A minibinder against a replication factor A C-terminal domain-containing protein

The surface covered by the binder was made mostly of beta strands and neighbouring loops, with hydrophobic side chains lying among charged ones. It belonged to a replication factor A C-terminal domain-containing protein from the fungal family Neocallimastigaceae, and the sequence used may be just one domain of that protein. Every structure and binding outcome described here was computed, not measured.

Target sequence: MPITKIRNILSSKQIPNKYRCRVKVVDYMPRKFENFTRPYCTICKKTFDKVKDHEPVCVRCEASGNKIKYAFLFSLLVEDDGKHFLPIIIFEIGKLWKFGTKHYYIDKEKVIGGSKTTLCGNYFDVCIERYKTKQGIRQKVFDTRLI

Starting minibinder, 93 residues: MYTDEQIEELVEQAKEIIKNRDYSGATEMTLEQAEKYIAELYKQAPSAWEVPDDDDDGEPGFYLIPVGDTVYLIYLINDEEISKGYVFELTAQ

The two are predicted to dock like this:
């Protein structure tokens, strides 16, 4: 899969589409790395807010225990040429997430394999899907195996 | 320019505005106008923050785009009753 420049992604009228990009992280959200994960209810299929020092209980259906997993949910702002920028969302439920040369995974609620400072390094390849939502055109990460 | 604490406060302020459906402080525009406005703000901003939706995981919620001393909160609604963009001008504390 060839590398596509952000400039060409932004000008393309082909939506939805999938791209491989070589990019660098400019910024991220949320501000704290421990908040890159959220508890996820497998019954409701939605994340919910953590409660400090408490076992997670789904706010919608009160499920707990093995019904609850953790997911990565965060956003990055990336660039490839210093002039064009692209926001991307990472949503991955309780599995290995590969980012550049780093492997991140969730063990219980804790992210293992890195920190937010390891996100802001050299350029890396990422696969994104650009798609329409009811709130506009957005990008999300898909299939991190294409390093 | 902005500290992590300032940014997190702006995020919470934005969430409260949207939760309460308080659009009284917004400049209202069409979705097309809002997308163009976002694109123009990206050219001026040193950074931008897309905050995912709390209730619709993996979907966009709102944008915070800092330009100078102003942080633009942009929220897009496209449902059966409302098809609009709302632009708020926020100031960090």
């Amino acid at each position: 899969m060839p590398i596509t420049k952000i400039r060409n992604i932004l000008s393309s009228k082909q939506i939805p589409n999938k791209y491989r990009c070589r990019v660098k992280v400019v910024d991220y959200m949320p501000r704290k790395f421990e908040n890159f994960t959220r508890p996820y209810c497998t019954i409701c299929k939605k994340t919910f807010d953590k409660v400090k020092d408490h076992e997670p209980v789904c706010v919608r259906c009160e499920a707990s225990g093995n019904k609850i997993k953790y997911a990565f949910l965060f956003s990055l702002l990336v660039e490839d040429d210093g002039k064009h920028f692209l926001p991307i969302i990472i949503f991955e439920i309780g599995k290995l997430w590969k980012f550049g040369t780093k492997h991140y995974y969730i063990d219980k609620e804790k992210v293992i394999g890195g920190s937010k400072t390891t996100l802001c390094g050299n350029y890396f390849d990422v696969c994104i899907e650009r798609y329409k939502t009811k709130q506009g055109i957005r990008q999300k990460v898909f299939d991190t195996r294409l390093i | 320019m902005y500290t992590d604490e300032q940014i997190e406060e702006l995020v919470e302020q934005a969430k409260e505005i949207i939760k309460n459906r308080d659009y009284s402080g917004a400049t209202e525009m069409t979705l097309e106008q809002a997308e163009k406005y976002i694109a123009e703000l990206y050219k001026q901003a040193p950074s931008a923050w897309e905050v995912p939706d709390d209730d619709d995981d993996g979907e966009p919620g709102f944008y915070l785009i800092p330009v100078g001393d102003t942080v633009y909160l942009i929220y897009l609604i496209n449902d059966e009753e409302i098809s609009k963009g709302y632009v708020f001008e926020l100031t960090a504390q």

Each mutant was built from the reference, meaning the best design so far, and compared with it. All replacements were in the binder.

The first mutant combined I7R and D54S. I7, in the binder's first helix, had packed against target R31, while loop residue D54 had only grazed target R38 and T47. Compared with the reference, the mutant showed a large loss of predicted affinity and was dropped. No reliable bound structure emerged. An arginine beside target R31 could have brought charge repulsion in place of hydrophobic packing, although the two replacements could not be separated.

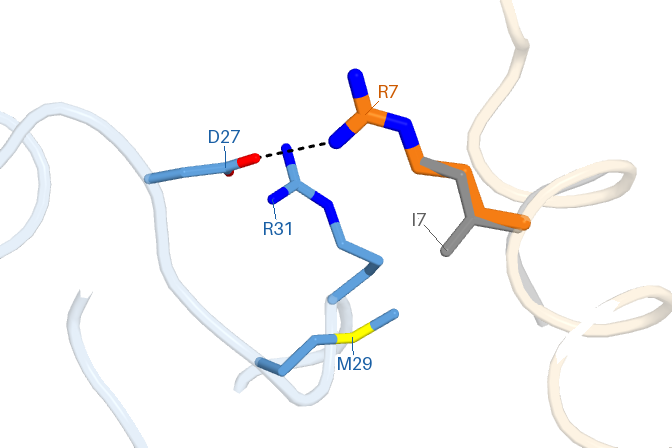
I7R near target D27, M29 and R31, with the old side chain gray, the new one orange and target residues blue, as in all the close-ups. Here and below, any dashes link polar atoms that lie close in one sampled model; the text follows the consensus of the predictions, so the two can differ.

Y63E changed a residue in the binder's third strand that had packed against target R138 and hydrogen bonded to it. Its predicted effect was to strengthen binding, and the mutant became the reference. The glutamate itself made only marginal contact with target P87 and R138. Elsewhere, binder E50 gained packing against target S75 and R138, and binder P46 against target F85, while binder S47 lost its hold on target D27. The tyrosine's hydrogen bond was apparently dispensable, and the benefit may have come from the neighbours settling differently.

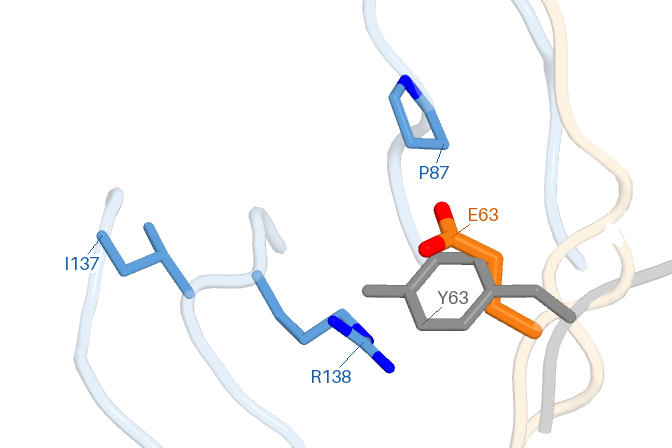
Y63E beside target P87, I137 and R138.

D56E and F62Y came together. Binder loop residue D56 had formed a salt bridge with target K46, and F62, in the third strand, had brushed target R138. With both in the sequence, predicted affinity was lower, so neither was kept. E56 held no lasting contact with the target, and Y62 sat as lightly on R138 as before. The lost salt bridge was a plausible cause, since a longer side chain can carry the same charge out of position, but Y62 may have contributed.

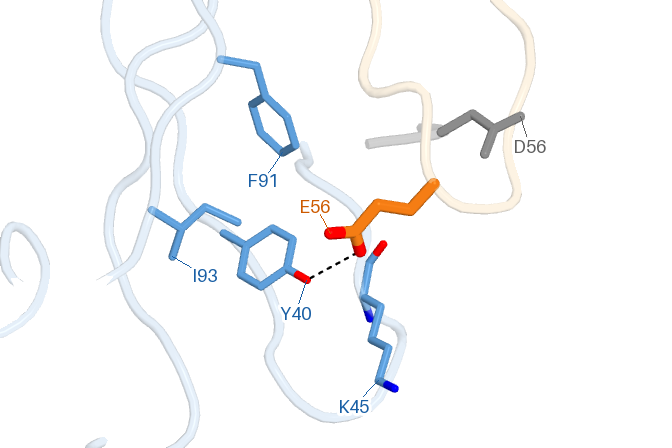
D56E with target Y40, K45, F91 and I93, the old binder laid onto the new pose.

Another mutant paired E8D with Y75F. E8, in the first helix, had rested against target R31, and Y75, in the fourth strand, against target Q135. The calculations indicated that the pair strongly disfavored complex formation, and the reference stood. The binder could not be placed with confidence. Both changes were chemically modest, so either the glutamate's reach or the tyrosine's hydroxyl may have mattered.

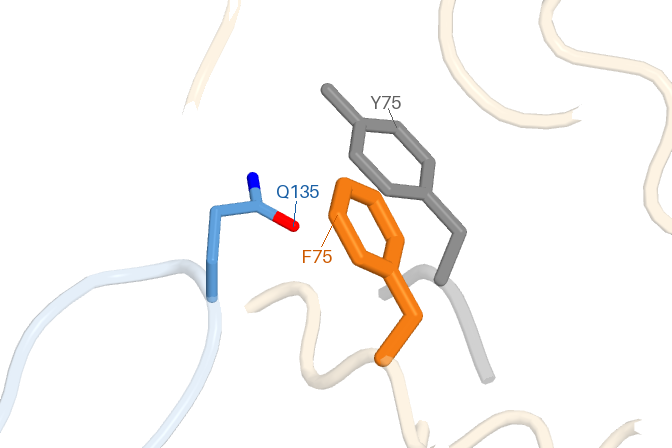
Y75F next to target Q135.

D4Q replaced an aspartate in the first helix that had packed against target R31 and formed a salt bridge with it. Relative to the reference, the binder carrying D4Q lost a great deal of predicted affinity and was set aside. It had no dependable pose. Glutamine can hydrogen bond but has no charge, which suggested that this basic patch needed an acidic partner.

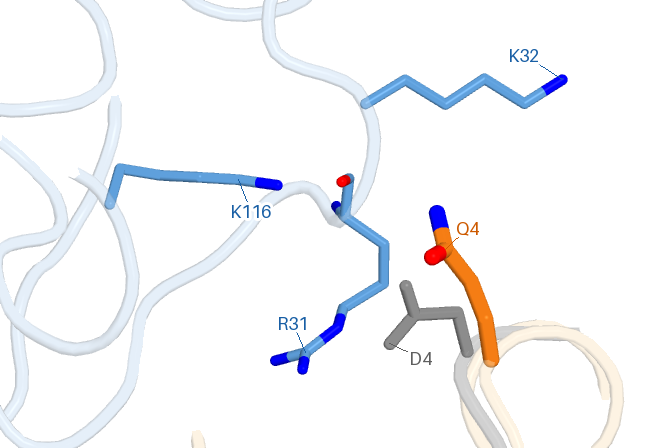
D4Q near target R31, K32 and K116.

D57W put a large aromatic side chain at a binder loop position where aspartate had lain against target F91. In the model this weakened binding, and it was not retained. The tryptophan still packed against F91, and binder N78 gained a backbone hydrogen bond with target K134, but binder P46, E50 and P60 lost their packing against target F85, S75 and T133, respectively. A small acidic residue may have suited the loop's shape or the nearby target lysines better.

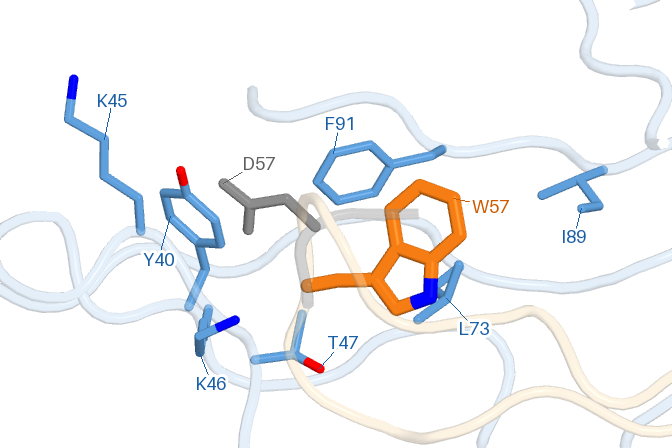
D57W among target K46, T47, L73, I89 and F91.

W49F was tried with Y75R. W49, in the binder's second strand, had hydrogen bonded to target D27 and packed against target M29, while Y75 had leaned on target Q135. Once both were in place, predicted affinity was much lower, and they were discarded. No trustworthy complex was obtained. Phenylalanine lacks the indole NH that tryptophan could offer D27, and arginine brought positive charge toward a lysine-containing target loop, so either could have been responsible.

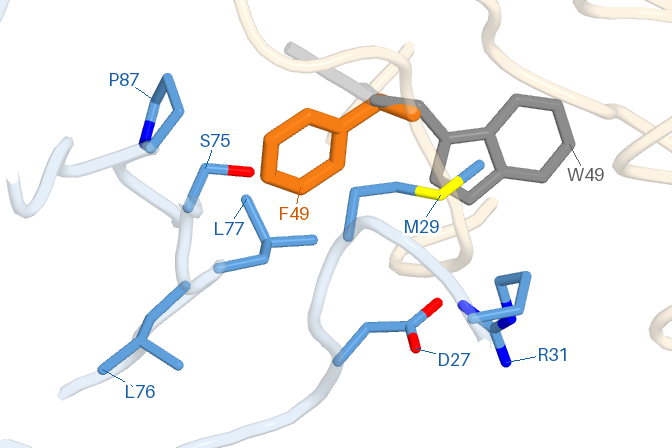
W49F with target D27, M29, R31, L77 and P87.

D4S and V51A shortened two side chains. Binder D4 had been salt bridged to target R31, and V51, in the second strand, had made slight contact with target M29. According to the calculations, the pair weighed heavily against complex formation and was not adopted. The binding mode was left uncertain. Serine, like glutamine, removed the charge at position 4, which fitted the earlier result without clearing V51A.

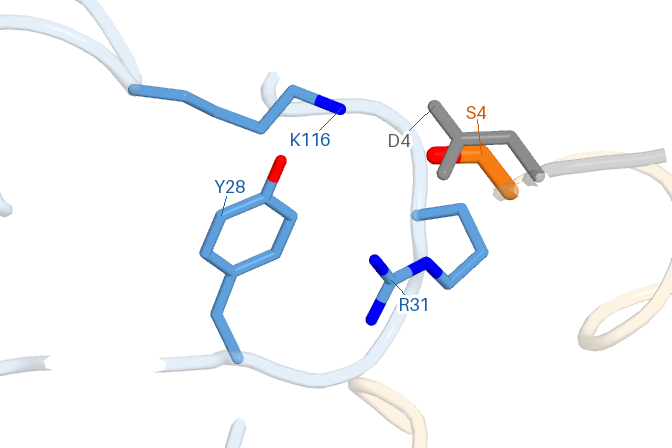
D4S near target Y28, R31 and K116, the mutant laid onto the earlier design's pose.

V51G was combined with Y75F, altering the binder's light contact with target M29 and its packing against target Q135. Against the reference, this mutant showed a steep drop in predicted affinity and went no further. Again there was no convincing pose. Glycine tends to destabilize a strand that valine supports, but Y75F had now appeared in two much poorer mutants and was equally suspect.

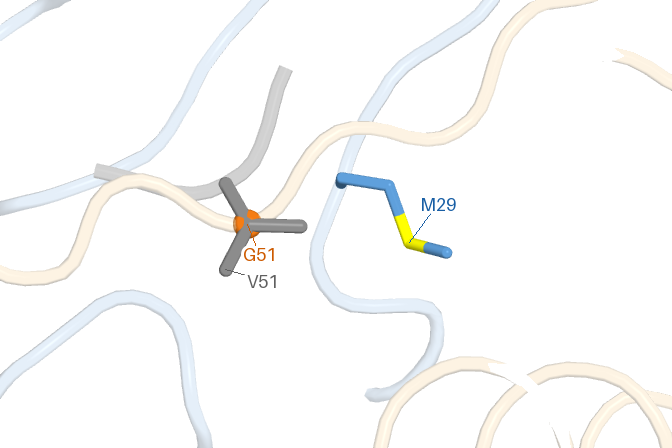
V51G beside target M29.

I7A, made alone, trimmed a helix side chain that in this reference lay against both target M29 and R31. It was predicted to weaken binding greatly and was rejected. The alanine scarcely reached either residue, and binder D4 lost its salt bridge with R31. New packing of binder A48 against target L77 and binder W49 against R31 did not compensate. The isoleucine's bulk probably helped seat the helix so that the neighbouring charges could pair.

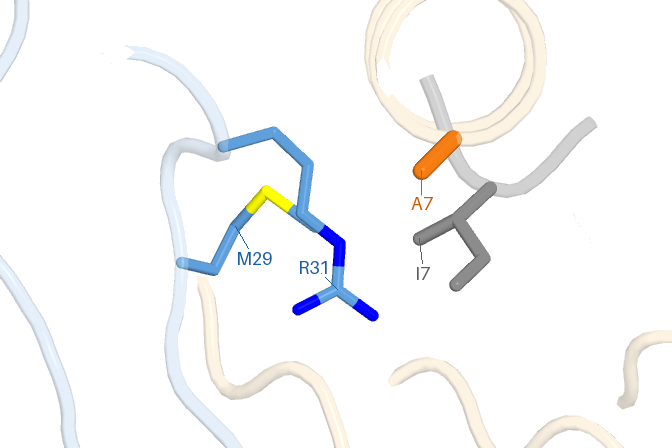
I7A facing target M29 and R31.

I7A was then paired with E35R. Binder I7 had covered target M29 and R31, whereas E35, in the second helix, had no persistent target contact in this reference. With the two installed, expected affinity was far lower, and the reference was unchanged. No well-defined complex resulted. Since I7A alone had been very costly, the mutant said little about E35R.

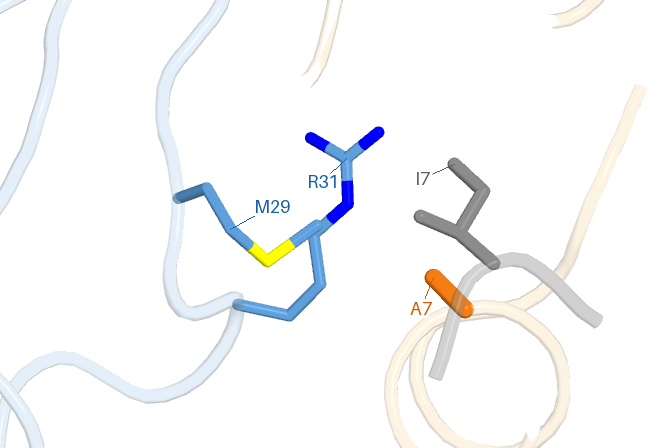
I7A, from the double mutant with E35R, near target M29 and R31.

Y42L and E59D formed the next mutant. Y42, in the second helix, had not steadily touched the target, and loop residue E59 had skimmed target T133 and K134. The calculations indicated that the pair favored complex formation, and both entered the reference. L42 stayed clear of the target, and D59 just reached target Q135. Binder P52 gained packing against target S75, and binder P60 against Q135. The benefit seemed indirect, perhaps a better-seated loop, and could not be assigned to either replacement.

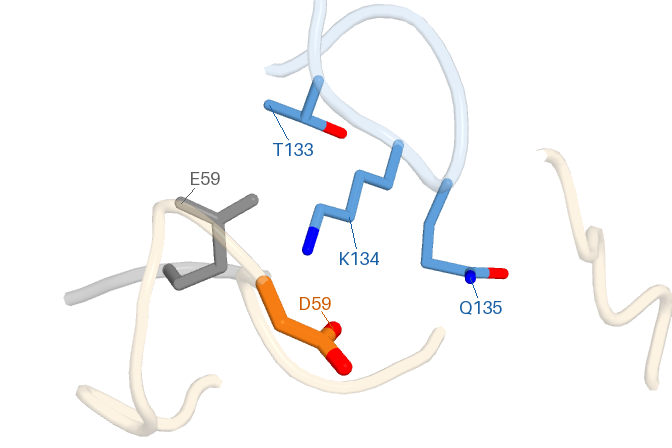
E59D near target T133, K134 and Q135.

I7L came with E50D. Binder I7 had packed against target M29 and R31. E50, in the second strand, had made a backbone hydrogen bond to target S75, packed against target S75, I89 and R138, and formed a salt bridge with R138. In comparison to the reference, the mutant suffered a large loss of computed affinity and was abandoned. Its position on the target was unresolved. Aspartate may have been too short to serve R138 from the same backbone position, or leucine may have branched in the wrong place.

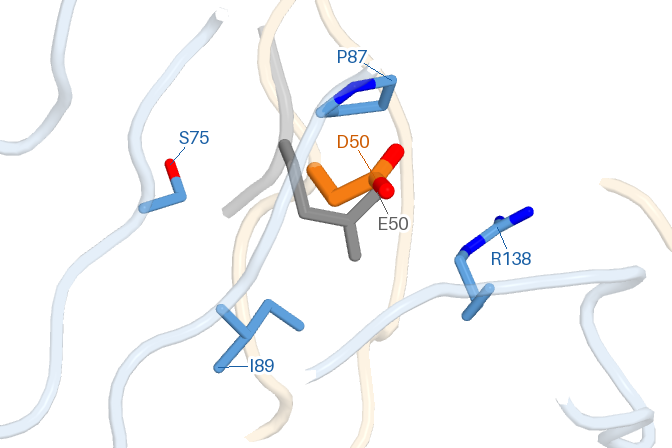
E50D with target S75, P87, I89 and R138.

D57Q revisited the binder loop aspartate, which by now only brushed target K134. The modelled effect was much weaker binding, so D57 stayed. The glutamine hydrogen bonded to the backbone of target T47, but the binder shifted, losing the packing of its E50 against target S75 and of its P52 against target F74 and S75. Both replacements tried here were larger and uncharged, so size or charge may have mattered. The aspartate's own sparse contacts did not explain so large a loss.

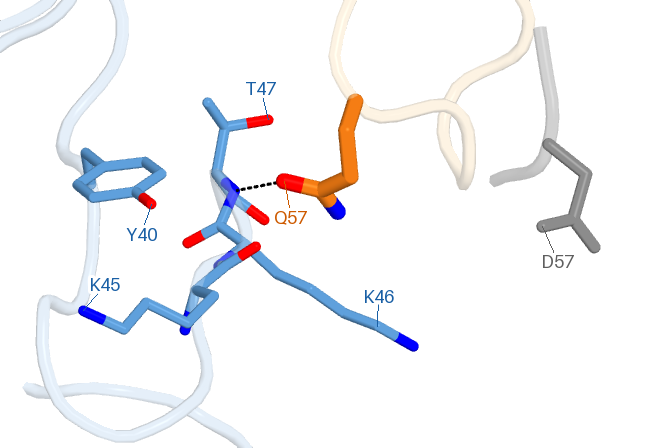
D57Q near target Y40, K45, K46 and T47, the old binder laid onto the new pose.

E63F and L76Q altered the binder's third and fourth strands. E63 had been in faint contact with target P87 and R138, and L76 had packed against target Q135 and hydrogen bonded to it through the backbone. With both in the sequence, predicted affinity was much higher, and this mutant became the reference. F63 packed against P87 and R138, while Q76 hydrogen bonded to the backbone of Q135 and to R138. The pose shifted, bringing binder E35 against target G136 and I137, with a hydrogen bond to the I137 backbone, although binder E50 and P46 lost some packing. A ring against the arginine and an amide bonded to it plausibly complemented each other. Neither replacement was tested alone, and the earlier gain on removing tyrosine showed that a ring at 63 was no guarantee.

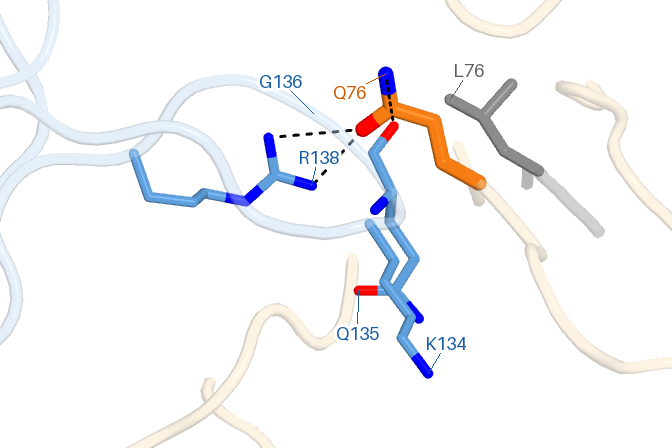
L76Q with target K134, Q135, G136 and R138.

W49K replaced the binder tryptophan that had hydrogen bonded to target D27 and packed against D27 and M29. Our calculations indicated that it strongly disfavored complex formation, and it was not carried forward. The lysine formed a salt bridge with D27 and packed against target M29 and R31, but this put its positive charge close to that of R31. The binder moved, losing the salt bridge from its D4 to target K116 and the packing of its V11 against M29. Tryptophan probably suited the site by offering both a broad surface and an uncharged hydrogen bond donor, a combination that lysine and phenylalanine lacked.

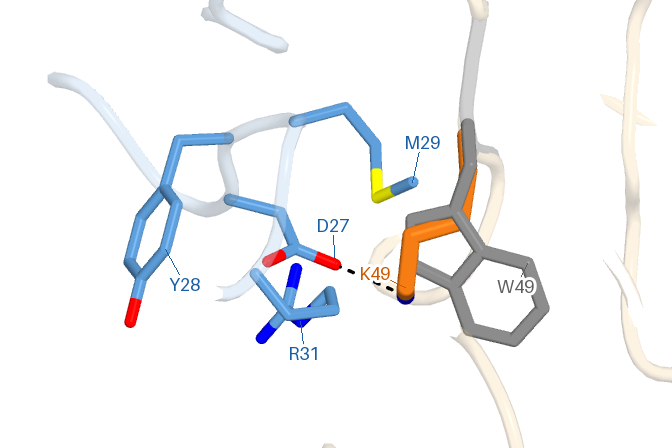
W49K among target D27, Y28, M29 and R31.

The best design overall was therefore the E63F and L76Q mutant, which differed from the start by Y42L, E59D, Y63F and L76Q. Its predicted binding was far better than the starting design's, and its interface was modelled with confidence.

Final sequence: MYTDEQIEELVEQAKEIIKNRDYSGATEMTLEQAEKYIAELLKQAPSAWEVPDDDDDGDPGFFLIPVGDTVYLIYQINDEEISKGYVFELTAQ

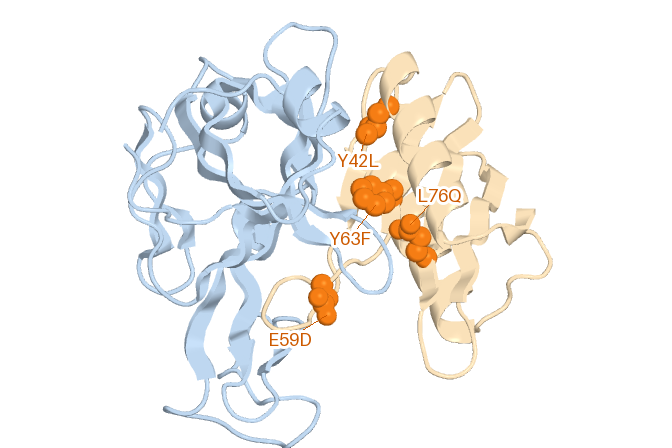
The whole final complex, with the target pale blue, the binder pale orange and side chains that differ from the start as orange spheres.

Around target D27, M29, R31 and K116, the predictions favored an acid at binder position 4, the hydrophobic bulk of isoleucine at 7 and tryptophan at 49, with binder E8 and V11 completing the patch. Around target R138 and the loop before it, they favored phenylalanine at 63 together with glutamine at 76, supported by binder glutamates at 35 and 50 and by binder N78 against target K134. In the binder's acidic loop, aspartate was preferred at 57.

The predictions argued against neutralizing position 4, shrinking 7, putting a larger neutral residue at 57 or bringing positive charge near target R31. Changes at binder positions 8, 50, 51, 56, 62 and 75 also accompanied predicted losses, though only in pairs, so those warnings were less certain. Similar chemistry was no assurance of safety, and a new hydrogen bond or salt bridge did not pay when the binder shifted and gave up contacts elsewhere.